Fitting a nanobody to an ArsC/Spx/MgsR family protein

How does a binder grip a surface with few large side chains to hold? This mostly helical site, on an ArsC/Spx/MgsR family protein from Alphaproteobacteria, mixes small alanines with greasy leucines and acidic groups that need water or polar partners. All structures and outcomes here come from computational prediction, and real binding may differ.

Target sequence: MALTLWHNPRCSKSRAAMKLLDDRGAAYSTRLYLKEPPSAEEVMGLANRIGRPVSEIVRTKEKAYGELGLAAADDAALALAIAENPILLERPILDDGVRAVIGRPPENIIALL

Starting nanobody: DVQLQASGGGSVQAGGSLRLSCVASQNISIFKIMGWYRQVPGSQRERVALIANGLTDYAGSVEGRFTISRDNAKNSIYLQMNNLKPEDSAVYYCRAFYRGSYWGQGTQVTVSS

Backbone model:
Amino acid sequence: MALTLWHNPRCSKSRAAMKLLDDRGAAYSTRLYLKEPPSAEEVMGLANRIGRPVSEIVRTKEKAYGELGLAAADDAALALAIAENPILLERPILDDGVRAVIGRPPENIIALL
Amino acid sequence: DVQLQASGGGSVQAGGSLRLSCVASQNISIFKIMGWYRQVPGSQRERVALIANGLTDYAGSVEGRFTISRDNAKNSIYLQMNNLKPEDSAVYYCRAFYRGSYWGQGTQVTVSS
């Protein structure tokens, strides 16, 4: 299965996840989601593969979260908000197309290796 | 103080069309996400369509038949509903997100077979 790392190079945990993959000799591709934002459908798919609601893959500390009133939002509204404001997406995420894992702590990604 | 007024509901035979309007009491440019939800008695309100600037999202049951649009100059969003089915009968509510969420009063849509 092809591994994709949903990556923000400015995030220390995202860089640590990348180093873990490199140290293990894993083959993976990188999704720079801030430059190539996910669609709402991709966000819903990520949440499904993680086995969690979209509310658990959104970064609630971001200014946009409060400004958009996302505490009241259902999963569809959250997914659309993340698509519009990709900084809202929790990271890193390792995704094999069947399952996905949030790398917080980064070592959690080992479950897909 | 934000108020949303939904209108355009009515009775129509299956296969027909209706256009719902939702007018805001103030400039809707502050709302990053707006949309339409619907409710049948005894059920929770369900998402029908969302719009966020240039991005749209539709419930699978209405995709291809309904179109959401936004006109900031008229402080309005719209829902064009084509090829209506009896299953589309519900009270329709508009919703806007700005540091929380706001609901319009409902407008009844009744589709007879």

Each variant is compared with the reference, the best design so far, which is initially the starting nanobody.

The first mutation is Arg95 to Ile, in the binder's CDR3, where arginine hydrogen-bonds to the backbone of target Ala72. The variant is predicted to bind worse. Isoleucine makes no lasting contact, probably because its side chain is shorter and cannot donate a hydrogen bond.

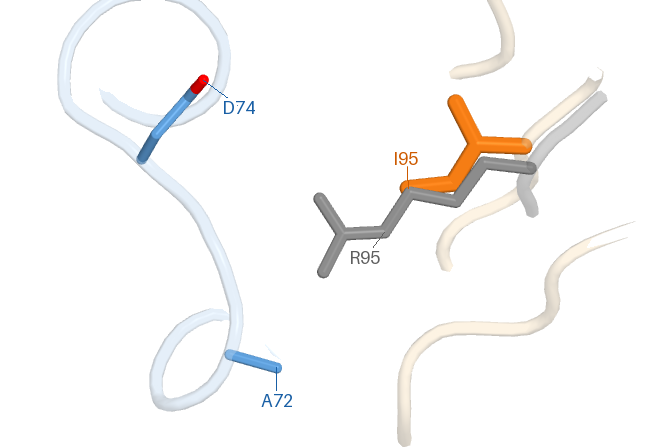
Arg95 to Ile, with the old side chain gray, the new one orange, and target Ala72 and Asp74 blue. Throughout, dashed lines are the polar contacts of just the one model drawn; only those that persist from model to model count as bonds in the text.

Phe97 to Ala removes a CDR3 ring that rests against target Ala73 and Ala77. Predicted binding is far worse. No reliable binding arrangement emerges, suggesting that these small residues need a broad partner.

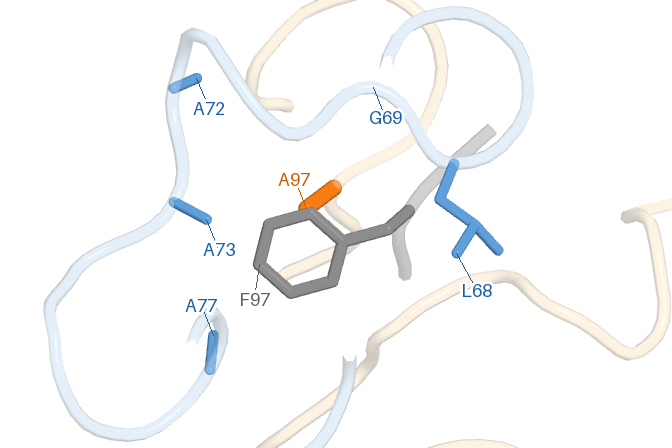
Phe97 to Ala, near target Ala72, Ala73 and Ala77.

Arg95 to Met replaces the hydrogen-bond donor to target Ala72 with a flexible, nonpolar chain. This is predicted to bind worse. Methionine finds no stable partner and the interface shifts: binder Leu55 leaves target Leu80, binder Phe97 leaves target Ala77, and binder Glu63 approaches the like-charged target Glu41. Length apparently cannot substitute for arginine's polar tip.

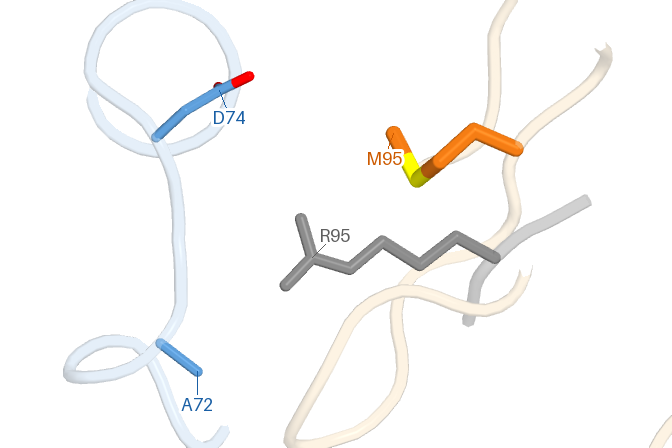
Arg95 to Met, beside target Ala72 and Asp74.

In CDR1, Ile33 to Leu reshapes a side chain touching target Ala81. The variant is predicted to bind better and becomes the reference. Leucine meets target Ala77 instead, and binder Arg95 gains a salt bridge to target Asp74. Moving the branch farther from the backbone may let the surfaces settle together.

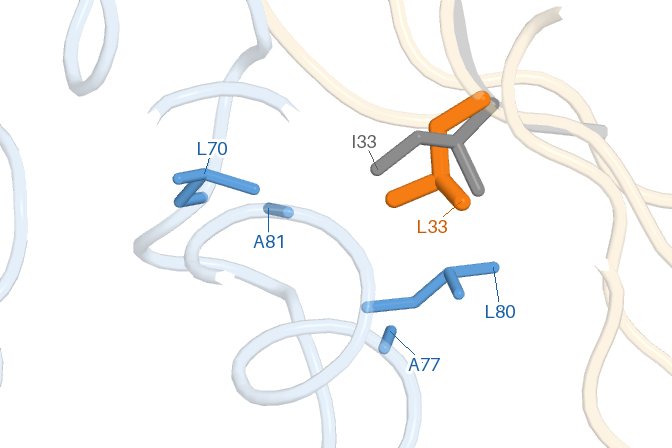
Ile33 to Leu, with target Ala77 and Ala81.

Leu33 to Phe puts a ring at that contact with target Ala77. The prediction is far worse binding, with no dependable placement of the nanobody. The space probably accepts an aliphatic chain but not a larger, rigid ring.

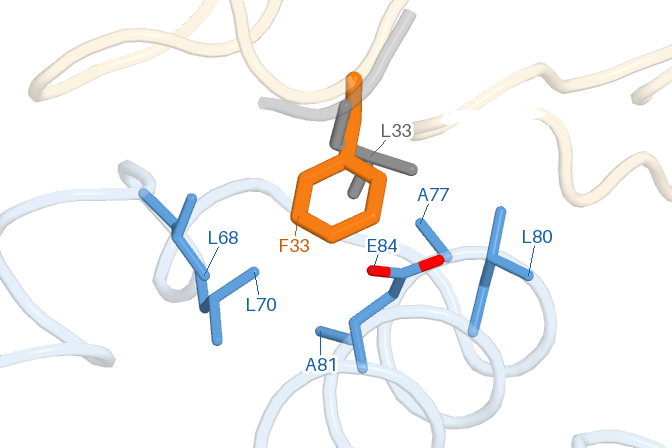
Leu33 to Phe, among target Leu70, Ala77, Leu80 and Ala81.

Phe97 to Tyr adds a hydroxyl to the ring covering target Ala73 and Ala77. Binding is expected to be worse. Both contacts survive, but binder Arg95 loses its salt bridge to target Asp74, so the hydroxyl may disturb the neighbouring polar arrangement.

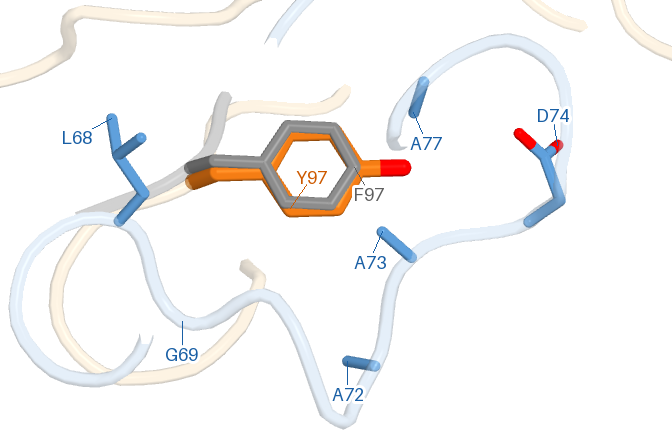
Phe97 to Tyr, near target Ala73, Asp74 and Ala77.

Tyr98 to Trp enlarges a CDR3 residue that only grazes target Glu67 and Leu68. Predicted binding is about the same, and the reference stays. Tryptophan is similarly peripheral, so its extra surface probably goes unused.

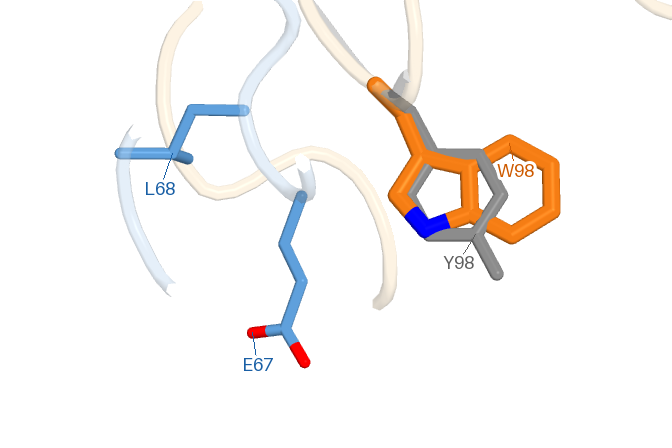
Tyr98 to Trp, beside target Glu67 and Leu68.

In CDR2, Leu50 to Tyr changes a residue lying against target Ala76 and Ala77. This variant is predicted to bind far worse. Tyrosine keeps those contacts and hydrogen-bonds to target Asp74, but that aspartate loses its bonds to binder Tyr37 and Arg95. A new hydrogen bond can cost more than it earns if it displaces established partners, as seems to happen here.

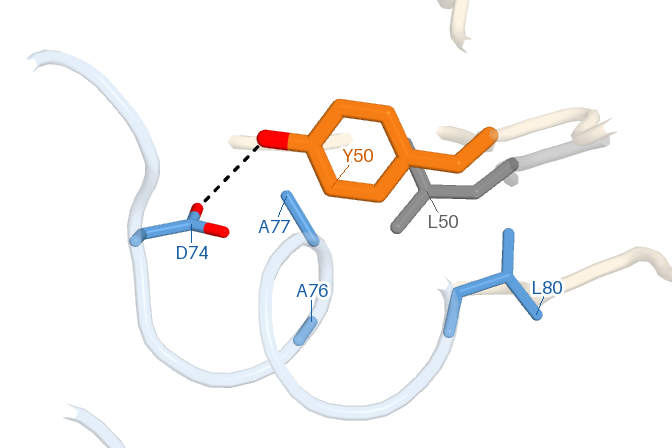
Leu50 to Tyr, with target Asp74, Ala76 and Ala77.

Ser101 to Thr adds a methyl group where CDR3 brushes target Ala72. Predicted binding worsens. Threonine's own contact remains marginal, while binder Asp57 loses target Leu80 and binder Arg95 loses its salt bridge. The branched residue may shift the loop, although local contacts do not establish this.

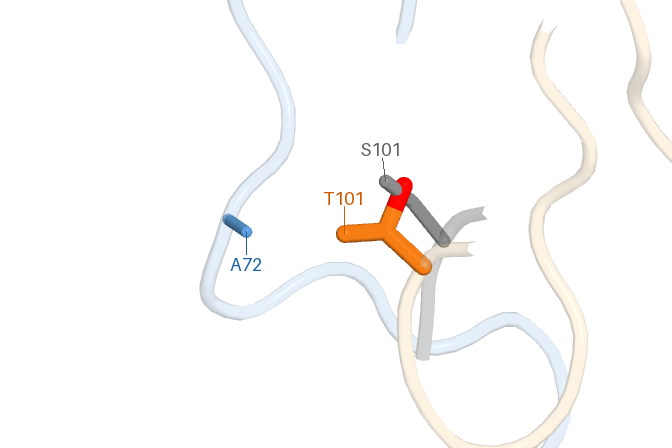
Ser101 to Thr, near target Ala72.

Arg95 to Ile returns, now in the Leu33 reference, where arginine engages both target Asp74 and the Ala72 backbone. It is predicted to bind far worse. Isoleucine again holds nothing steadily, and the larger penalty plausibly reflects losing the salt bridge too. A mutation's cost can depend on its background.

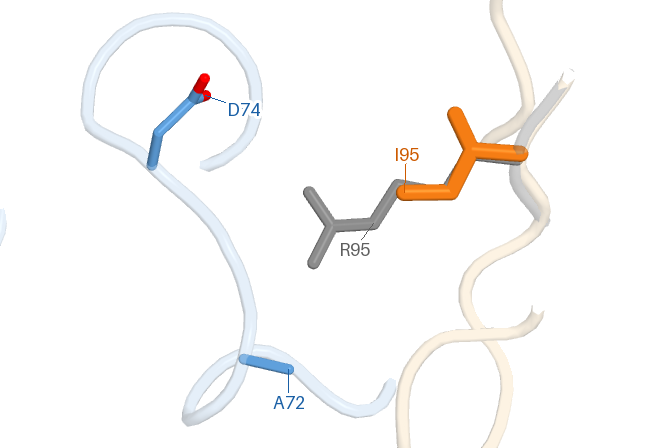
Arg95 to Ile, alongside target Ala72 and Asp74.

Ala52 to Leu extends a small CDR2 side chain touching target Leu80 and Glu84. With better predicted binding, it joins Leu33 in the reference. Leu52 keeps both contacts and also reaches target Ala81, probably filling spare room. This apparently outweighs losing the Arg95 salt bridge and the contacts of binder Leu33 and Phe97 with target Ala77.

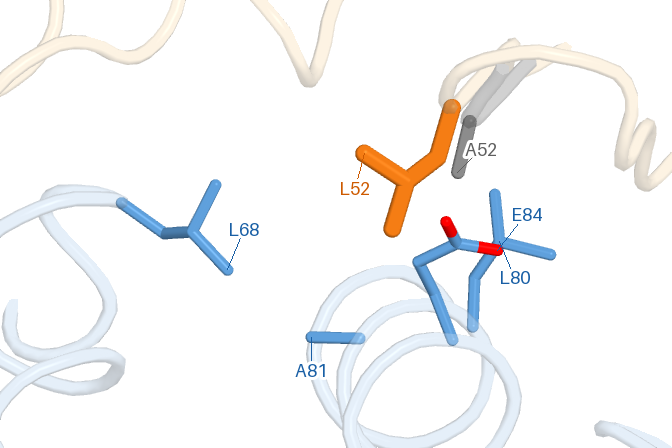
Ala52 to Leu, with target Leu80, Ala81 and Glu84.

Asp57 to Ser shortens and neutralizes a CDR2 residue lying against target Leu80. The variant is predicted to bind worse. Serine retains that contact and binder Phe97 gains target Ala72, but binder Tyr37 loses its hydrogen bond to target Asp74. Aspartate may help position the binder as a whole.

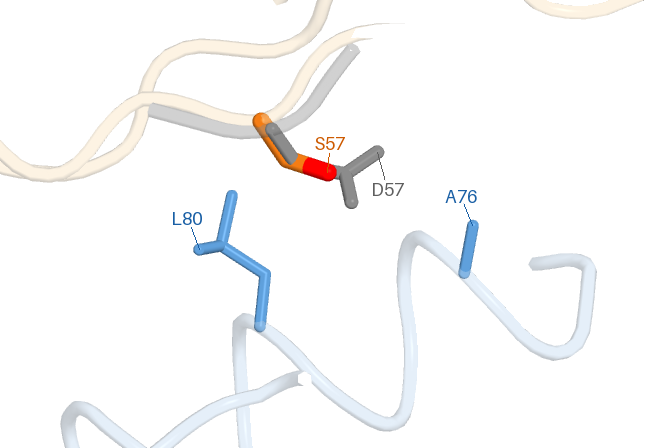
Asp57 to Ser, near target Ala76 and Leu80.

Asp57 to Tyr places a large ring at the same contact with target Leu80. Here too, predicted binding is worse. Tyrosine turns to target Glu41, Met44 and Ala76, and binder Arg47 gains a salt bridge to target Asp74. The contacts do not readily explain the decline, and adding more is no guarantee of a better fit.

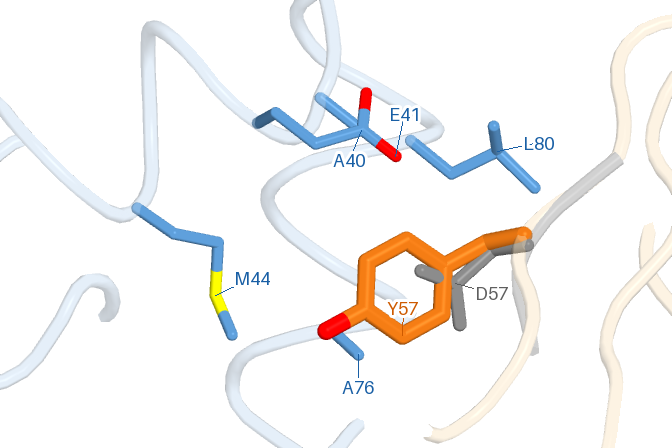
Asp57 to Tyr, among target Glu41, Met44, Ala76 and Leu80.

Leu50 to Phe brings a ring without a hydroxyl to target Ala76 and Ala77. It is predicted to bind worse. Phenylalanine keeps those contacts and, like tyrosine, extends to target Asp74. Together, the two variants suggest that aromatic bulk crowds this acidic group.

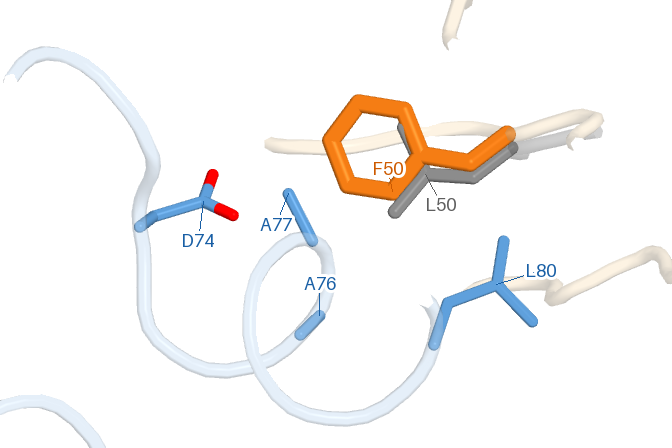
Leu50 to Phe, beside target Asp74, Ala76 and Ala77.

Arg99 to Thr alters a CDR3 residue whose backbone hydrogen-bonds to the backbone of target Glu67. Predicted binding hardly changes, so arginine stays. Threonine only skims target Gly66 and Gly69, but a new backbone bond between binder Tyr98 and target Gly69 may compensate.

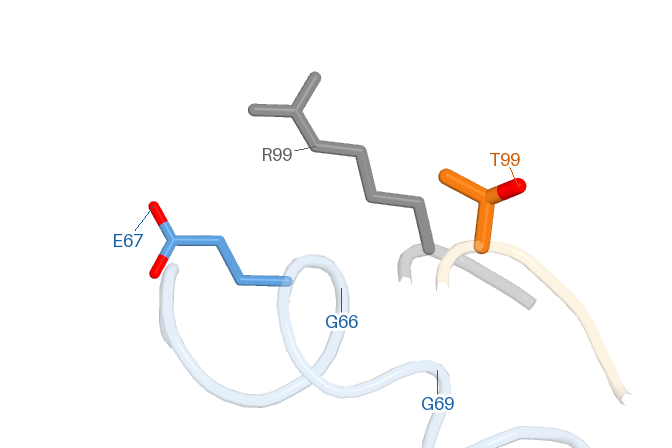
Arg99 to Thr, with target Gly66, Glu67 and Gly69.

Gly54 to Arg and Gly100 to Lys come together. The first glycine, in CDR2, has no consistent target contact, and the second, in CDR3, lightly touches target Gly69. The pair is predicted to bind better and is carried forward. Neither adds a contact, and binder Lys32 leaves target Leu68. Extra positive charge may suit the acidic site, but the contacts offer no explanation, and neither mutation can be credited alone.

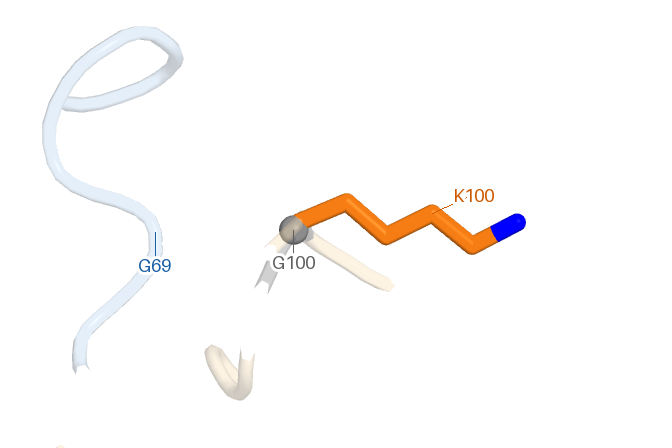
Gly100 to Lys, near target Gly69.

Ile51 to Val trims a CDR2 residue that scarcely reaches target Leu80. Predicted binding is essentially unchanged, and isoleucine stays. Valine makes the same faint contact, suggesting that the missing carbon contributes little.

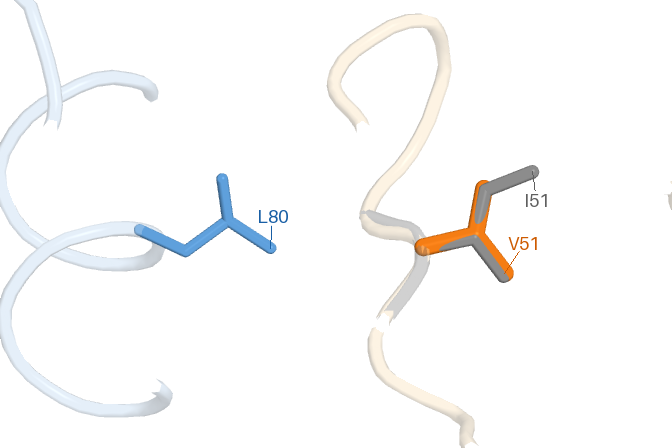
Ile51 to Val, beside target Leu80.

The best design carries Ile33 to Leu, Ala52 to Leu, Gly54 to Arg and Gly100 to Lys. It is predicted to bind far better than the start, with a confidently modelled interface.

Final sequence: DVQLQASGGGSVQAGGSLRLSCVASQNISIFKLMGWYRQVPGSQRERVALILNRLTDYAGSVEGRFTISRDNAKNSIYLQMNNLKPEDSAVYYCRAFYRKSYWGQGTQVTVSS

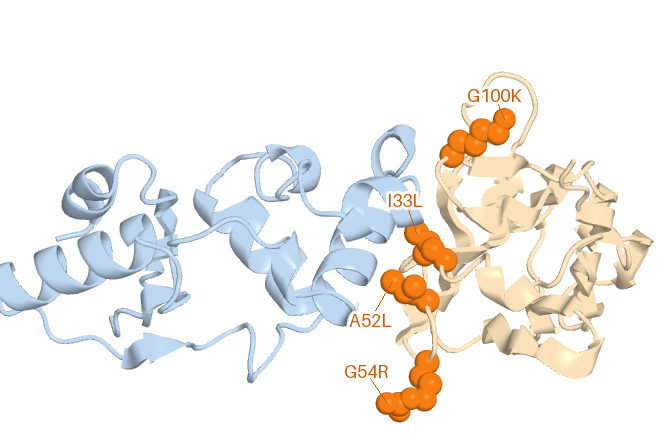
The final complex, with the target pale blue, the binder pale orange, and side chains that differ from the start as orange spheres.

The predictions favor nonpolar side chains sized closely to the target's alanines and leucines. Binder Leu50 covers target Ala76 and Ala77, binder Leu52 and Leu55 meet the region around target Leu80 and Glu84, and binder Phe97 lies over target Ala72 and Ala73. Leucine is the preferred residue tried at binder position 33, as is aspartate at 57.

Around this packing, they favor hydrogen-bond donors: binder Tyr37 for target Asp74, binder Asn53 for target Glu84, and binder Arg95 for the backbone of target Ala72. Arginine at 54 and lysine at 100 are favored as a pair, while binder positions 51, 98 and 99 tolerate the changes tried. In the binder, the predictions argue against rings at 33, 50 or 57, serine at 57, nonpolar replacements for Arg95, shrinking or hydroxylating Phe97, and threonine at 101.